# Reshaping a minibinder against a CBS domain protein

The target was a CBS domain-containing protein from Planctomycetota.

Target sequence: MQVKEVMTKDVATVDATATVEEAARMMADFNLGFLPVIHEQVTAGVITDRDLVVRVLAEKKDPQKTTVAQVMSPARQSPQDDSLDSGTGIATVAETCELAEAAALMDARGVRRAAVHDANYRITGIVSRADLPGAETAAHSI

Starting minibinder: KKSYSSSYRLLLRLVRQALNRGEFDNYEEIYELIKELFESEKEKGELSEEEEKEFESLLNILEIFIEAEQKQQ

Predicted complex (target, then binder):
Amino acid sequence: MQVKEVMTKDVATVDATATVEEAARMMADFNLGFLPVIHEQVTAGVITDRDLVVRVLAEKKDPQKTTVAQVMSPARQSPQDDSLDSGTGIATVAETCELAEAAALMDARGVRRAAVHDANYRITGIVSRADLPGAETAAHSI
Amino acid sequence: KKSYSSSYRLLLRLVRQALNRGEFDNYEEIYELIKELFESEKEKGELSEEEEKEFESLLNILEIFIEAEQKQQ
Repeated sequence: MQVKEVMTKDVATVDATATVEEAARMMADFNLGFLPVIHEQVTAGVITDRDLVVRVLAEKKDPQKTTVAQVMSPARQSPQDDSLDSGTGIATVAETCELAEAAALMDARGVRRAAVHDANYRITGIVSRADLPGAETAAHSI
Repeated sequence: KKSYSSSYRLLLRLVRQALNRGEFDNYEEIYELIKELFESEKEKGELSEEEEKEFESLLNILEIFIEAEQKQQ
């Protein structure tokens, strides 16, 4: 079974030129922890609630004058590139990734959420670790 | 100067929502960052009474999560 069969497909997105305030409002209104960032119909990256704390709030940037592009984590550009990593709290996986493989990737990265991309590296969905096989705690894994 | 009050409340709400979802880790890092911002803005006199209460409430909740995390170690 592949990730595209279980992923959440109705993904809210934000444009790279949008303000951080606009992105934060969308996250708050929809209770989302991240948004895929789009520019010219291509996935440009991902912005997370942690990015907003670390890169906007703590650095005292103006959310009304700071763009999403300035603080986002840039998108993966090739199959070997996993740059949607450090500082985001999110990984990326292909739509065609098997559920167990996606779970293993997320466990290895210590993340609870993954953005799902198509063959053109467009974000097409979201998957949570809780929705994948082997969602167990360390206390049960002895 | 500029009004940041709605933007700060929005960002603090996002942190609270993330805590409720259990989707943050390294709570001590987040705590220190928010605490440093709170003290800085408080010294500038740029926080309303409501905003100060929101910062204080969030920092208290983060302390609870930090204590729980430490007990698991």

All structures and binding effects described here were computed, and only experiments could confirm them.

## The binder's first loop and neighbouring helices

Round 1 paired R21Q with G22M, and the modelled interaction got weaker. At the end of binder helix 1, Arg21 had hydrogen-bonded to target Asn31 and formed a salt bridge with Asp49, while the backbone of binder Gly22 bonded to target Arg112. The variant could not be placed reliably. Losing the charge or the glycine's flexibility may have been responsible.

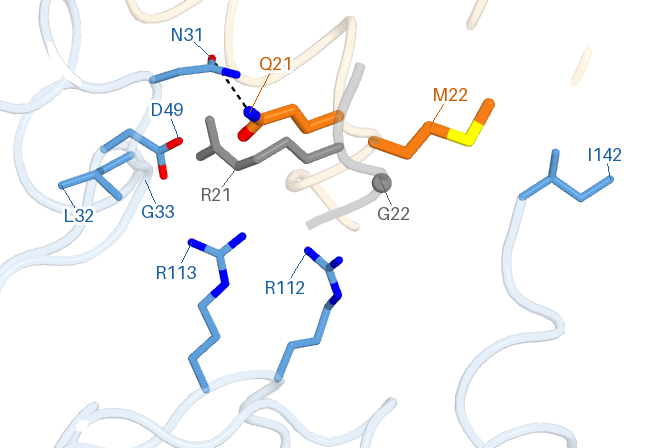
R21Q and G22M near target Asn31, Asp49 and Arg112, with old side chains gray, new ones orange and target residues blue. Throughout, dashed lines are the polar contacts of just the one model drawn; the text follows the consensus of the predictions, so the two can differ.

Round 2 tried R21L with L37E, which left the modelled interaction much weaker. Leucine cannot make Arg21's polar bonds, and glutamate put a charge where Leu37, in binder helix 2, had rested against target Leu57 and Lys60. With no dependable pose, either swap remained suspect.

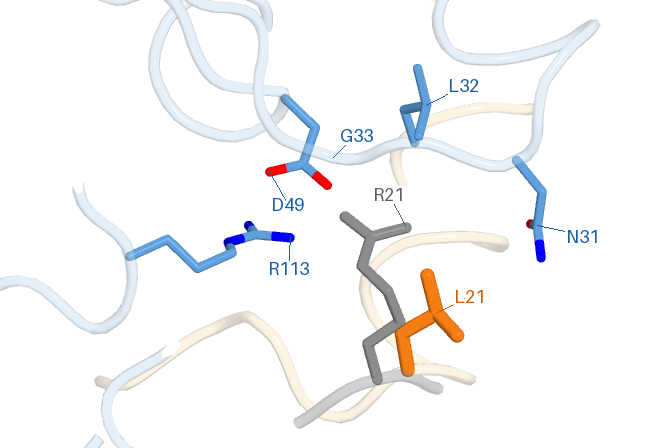
R21L near target Asn31, Asp49 and Arg113.

In round 3, L33I made the modelled interaction much stronger. From binder helix 2, Leu33 had touched target Val54 and Ala58, whereas isoleucine also reached Val53 and Leu57. Branching closer to the backbone probably suited this hydrophobic patch better. This design became the parent, the basis for subsequent swaps and comparisons.

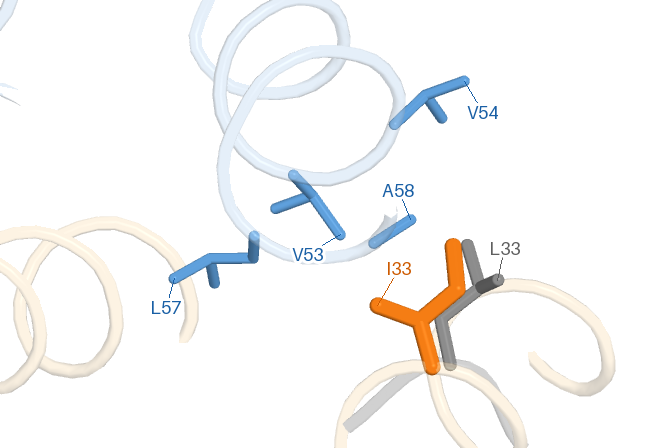
L33I beside target Val53, Val54, Leu57 and Ala58.

## The helical contact faces

With L14F and Y27V in round 4, the modelled interaction became much weaker. Leu14, in binder helix 1, had nestled against target Ala24, Met27 and Ala28, while binder Tyr27 had no lasting target contact. The new pose was uncertain, but a phenyl ring may have been too bulky.

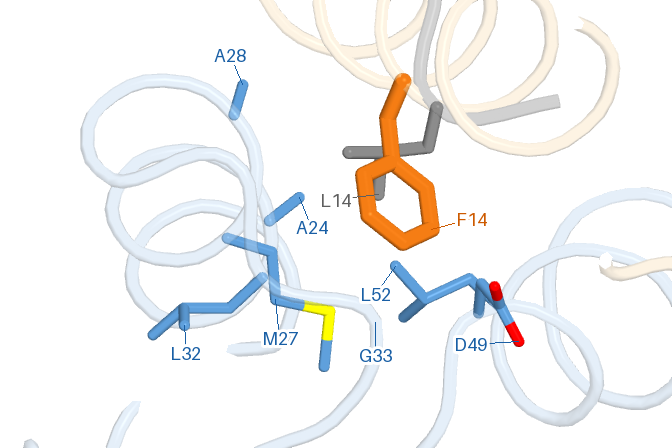
L14F near target Ala24, Met27 and Ala28.

Round 5 combined S7M and E36Y, greatly weakening the modelled interaction. Methionine in binder helix 1 touched target Ala24 and Pro63 but gave up serine's hydrogen bond to Glu21. In helix 2, tyrosine only grazed target Lys60, formerly Glu36's salt-bridge partner. Binder Tyr8 also lost its hydrogen bonds to the backbone of target Lys60 and Lys61, so the damage could have had several sources.

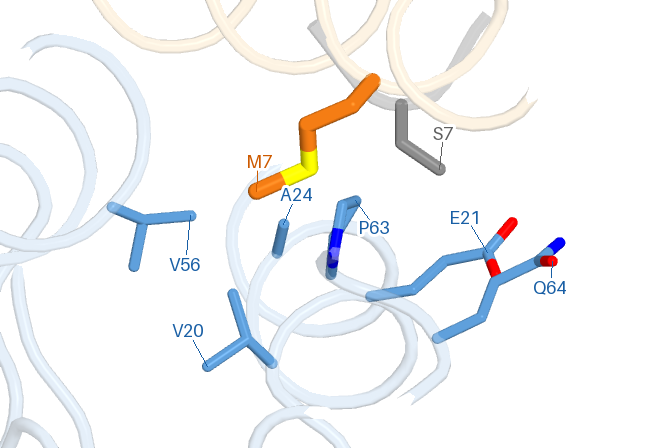
S7M near target Glu21, Ala24 and Pro63.

Round 6 brought together L14F and D25E, and the modelled interaction was far weaker. Binder loop residue Asp25 had held target Arg50 through a salt bridge and a backbone hydrogen bond. Glutamate preserved the charge, yet no reliable pose emerged. The shared result with round 4 cast suspicion on Phe14, although it was never tested alone.

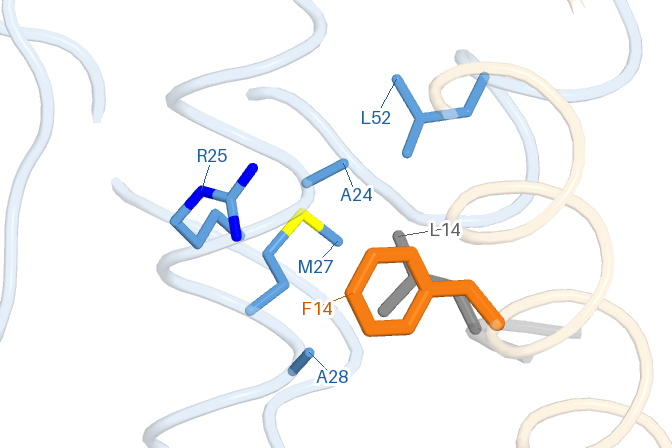
L14F beside target Ala24, Met27, Ala28 and Leu52.

R13K and I33A, in round 7, weakened the modelled interaction. Lysine kept binder Arg13's contact with target Ala28, but Ala33 retained only Ala58 from the patch isoleucine had covered. Binder Tyr8 also slipped off target Leu57 and Lys60. The lost hydrophobic packing was the likelier cause.

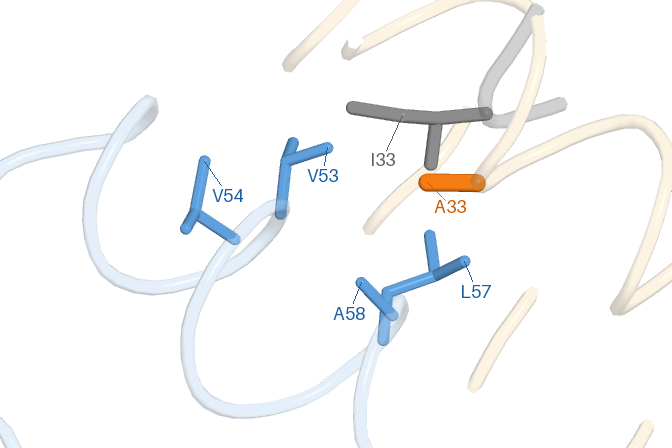
I33A facing target Val53, Val54, Leu57 and Ala58.

## The interface rim and the binder's ends

Round 8 introduced E36D and K71R, and the modelled interaction grew stronger. The shorter Asp36 kept the salt bridge to target Lys60, while binder Leu37 gained contact with target Leu57 and binder Ser40 with Lys60. Position 71, in helix 3, stayed clear of the target. Helix 2 may have settled more snugly, though neither swap was isolated. Both were carried forward.

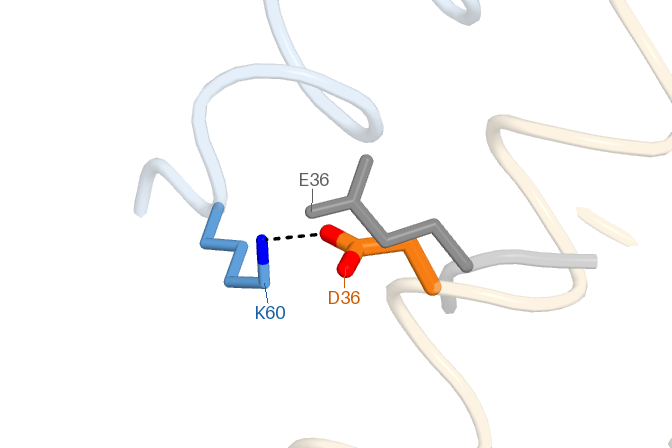
E36D beside target Lys60.

In round 9, K1S with A18G strengthened the modelled interaction, and both joined the parent. The binder's first residue had no persistent contact in either form, and Gly18 in helix 1, like alanine, merely brushed target Asp49. Binder Arg21 no longer sat close to the like-charged target Arg113. Reduced repulsion might have helped, but the swapped residues' own contacts offered no explanation.

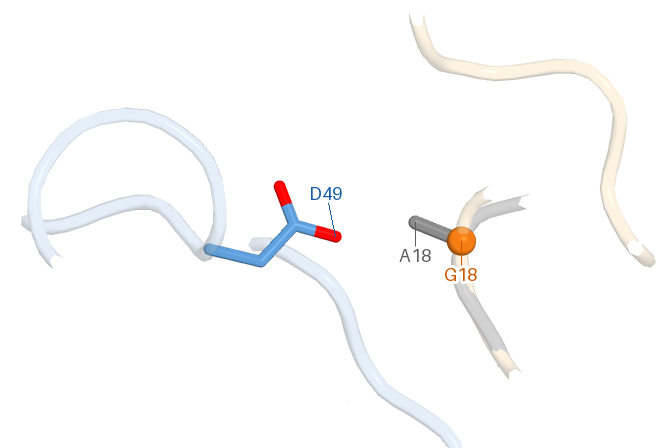
A18G near target Asp49.

## Along the binder's first helix

Round 10 tested L14D with D36E, and the modelled interaction came out far weaker, without a trustworthy pose. Glu36 had already bridged to target Lys60 in earlier parents, making Asp14 the main suspect. Burying a carboxylate against target Ala24, Met27 and Ala28 would cost it its bonds to water with little in return.

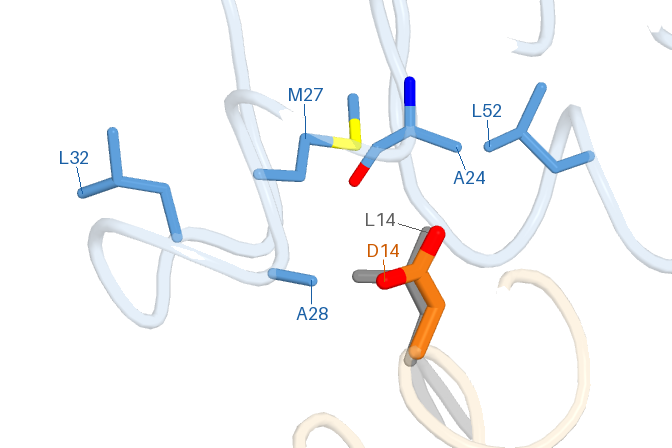
L14D, with the variant laid onto the earlier design's pose, near target Ala24, Met27 and Ala28.

The swaps in round 11 were S7A, L10V and L58F, which together made the modelled interaction much weaker. Binder Ala7 touched target Glu21 and Pro63 but could not offer serine's hydrogen bond. Val10 kept leucine's contacts with target Ala24 and Arg25. Position 58, in binder helix 3, had no stable target contact before or after, so the contacts explained little of so large a drop.

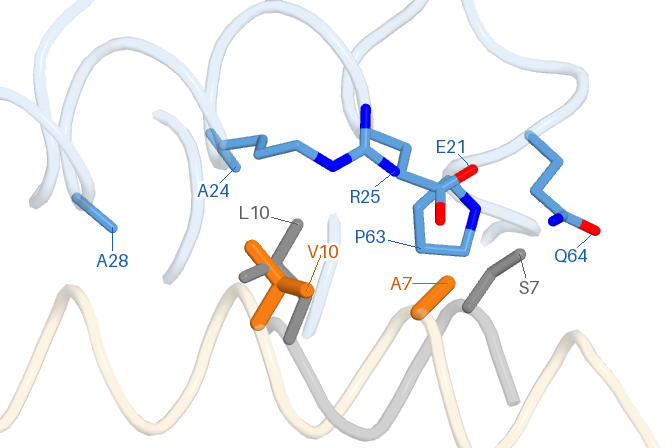
S7A and L10V near target Glu21, Ala24, Arg25 and Pro63.

Round 12 applied only S7A and L10V, and the modelled interaction was essentially unchanged, so the parent stayed. Binder Ala7 lay against target Pro63 and Gln64, and Val10 against Ala24 and Arg25. Neither the hydrogen bond to target Glu21 nor binder Asp25's hold on target Arg50 survived, at little apparent net cost. The comparison tied round 11's drop to adding L58F, perhaps through disturbed packing within the binder.

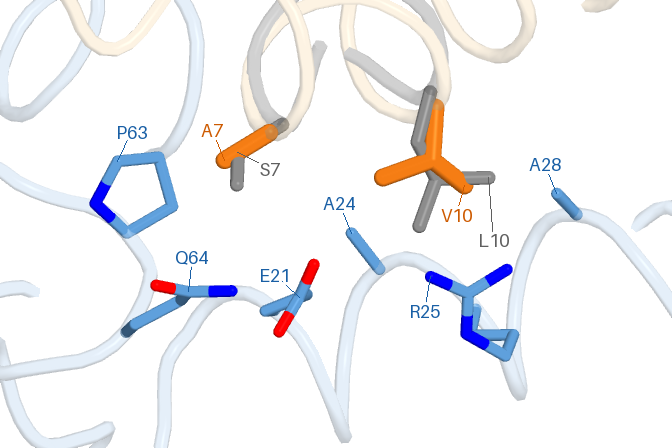
S7A and L10V beside target Ala24, Arg25, Pro63 and Gln64.

In round 13, L10V with E23D left the modelled interaction about level, and neither was kept. Val10 again preserved leucine's contacts. In the binder loop, Asp23 maintained the salt bridge to target Arg113 but sat against the like-charged Asp49. Binder Leu11 and Leu14 gained contacts while Asp25 and Ile33 lost some, changes that may have balanced out.

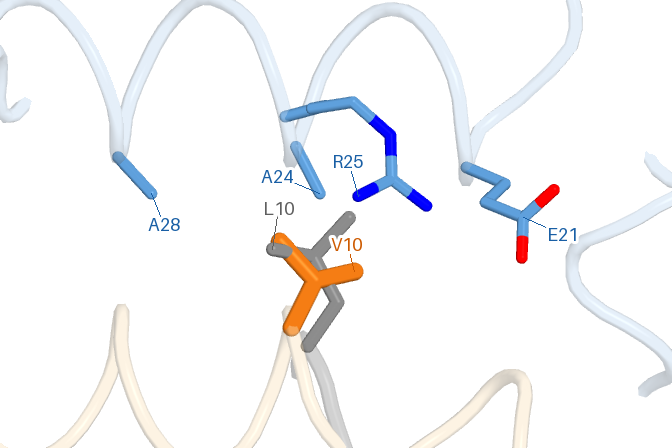
L10V beside target Ala24 and Arg25.

## The hydrophobic centre and its borders

Round 14 made the single swap I33Y, and the modelled interaction weakened sharply. Tyrosine touched target Val54 and Ala58 but missed Val53 and Leu57, as leucine and alanine had. Binder Tyr8 also lost target Leu57 and its bond to the Lys60 backbone. The large ring probably shifted the binder, suggesting that shape mattered more here than bulk.

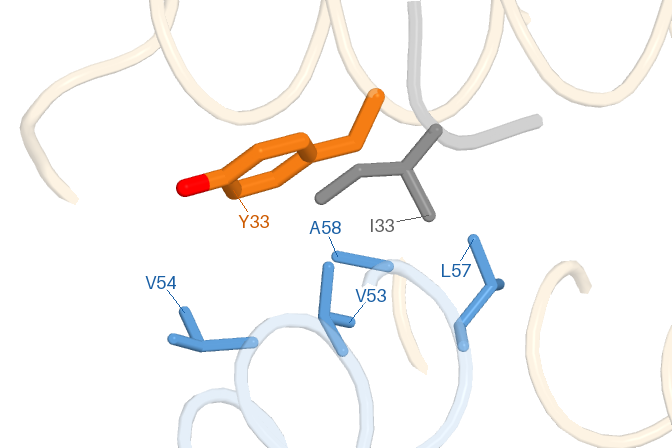
I33Y facing target Val53, Val54, Leu57 and Ala58.

L14V, K42Y and N60A followed in round 15, yielding a stronger modelled interaction and a new parent. Binder Val14 kept target Ala24, Met27 and Ala28 and added Asp49. Binder Leu11 reached target Ala24, and binder Arg21 gained the Asn31 backbone and Leu32. The compact valine may have let helix 1 sit closer. Binder positions 42 and 60 remained off the interface, but indirect contributions could not be excluded.

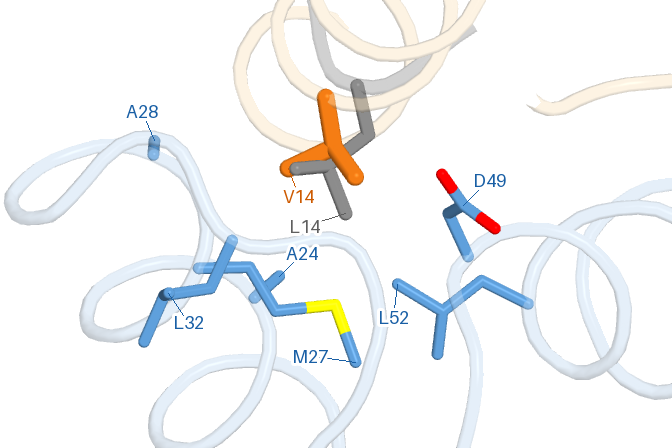
L14V among target Ala24, Met27, Ala28 and Asp49.

Round 16 paired Y8R with E29Y, with little change in the modelled interaction, and the parent was retained. Binder Tyr8 had lain against target Leu57, Lys60 and Pro63 and bonded to the nearby backbone, whereas arginine only skimmed Leu57. In helix 2, Tyr29 gave up glutamate's salt bridge to target Arg50. New contacts from binder Ser3, Ser7 and Leu11 may have compensated.

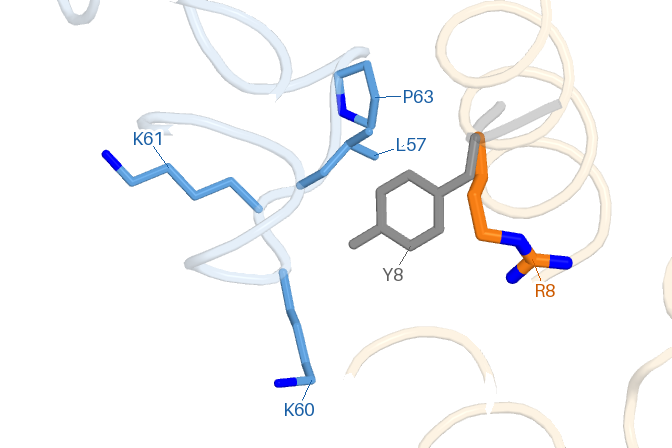
Y8R near target Leu57, Lys60, Lys61 and Pro63.

In round 17, E29S alone left the modelled interaction much as it was and was not adopted. Binder Ser29 made no lasting target contact, so the salt bridge to target Arg50 appeared dispensable. Exposed ion pairs often add little, because water solvates both charges well.

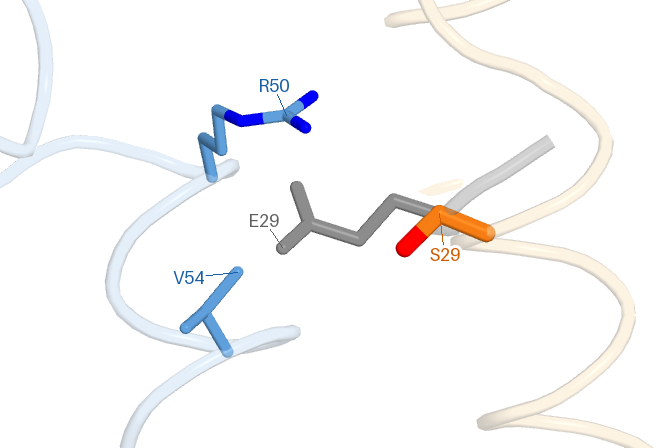
E29S near target Arg50 and Val54.

## The assembled interface

The best design came from round 15 and carried K1S, L14V, A18G, L33I, E36D, K42Y, N60A and K71R. Its modelled interaction was much stronger than the starting design's, and its interface was predicted with confidence.

Final minibinder: SKSYSSSYRLLLRVVRQGLNRGEFDNYEEIYEIIKDLFESEYEKGELSEEEEKEFESLLAILEIFIEAEQRQQ

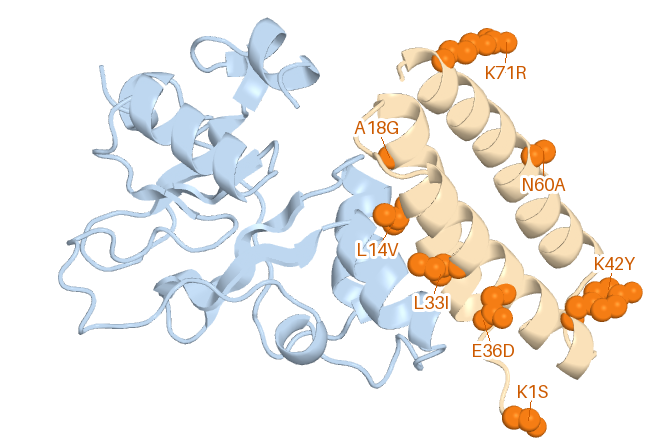
The final complex, with the target pale blue, the binder pale orange and side chains that differ from the start as orange spheres.

The predictions favored well-fitted aliphatic side chains at the centre. The clearest preference was for isoleucine at binder position 33, covering target Val53, Val54, Leu57 and Ala58, where leucine, alanine and tyrosine fared worse. At binder position 14, they pointed to valine or leucine against target Ala24, Met27 and Ala28. Binder Leu11, Phe24 and Ile30 completed this packing but were never varied.

Around that centre, the favored designs kept binder Arg21 against target Asn31 and Asp49, an acid at position 23 for target Arg113, and Asp36 for target Lys60 with Leu37 beside it, although none was tested in isolation. Binder positions 7, 8, 10 and 29 tolerated some substitutions.

The predictions argued against an aromatic ring or an acid at binder position 14, uncharged replacements for Arg21, and phenylalanine at position 58, even though that position lay away from the target.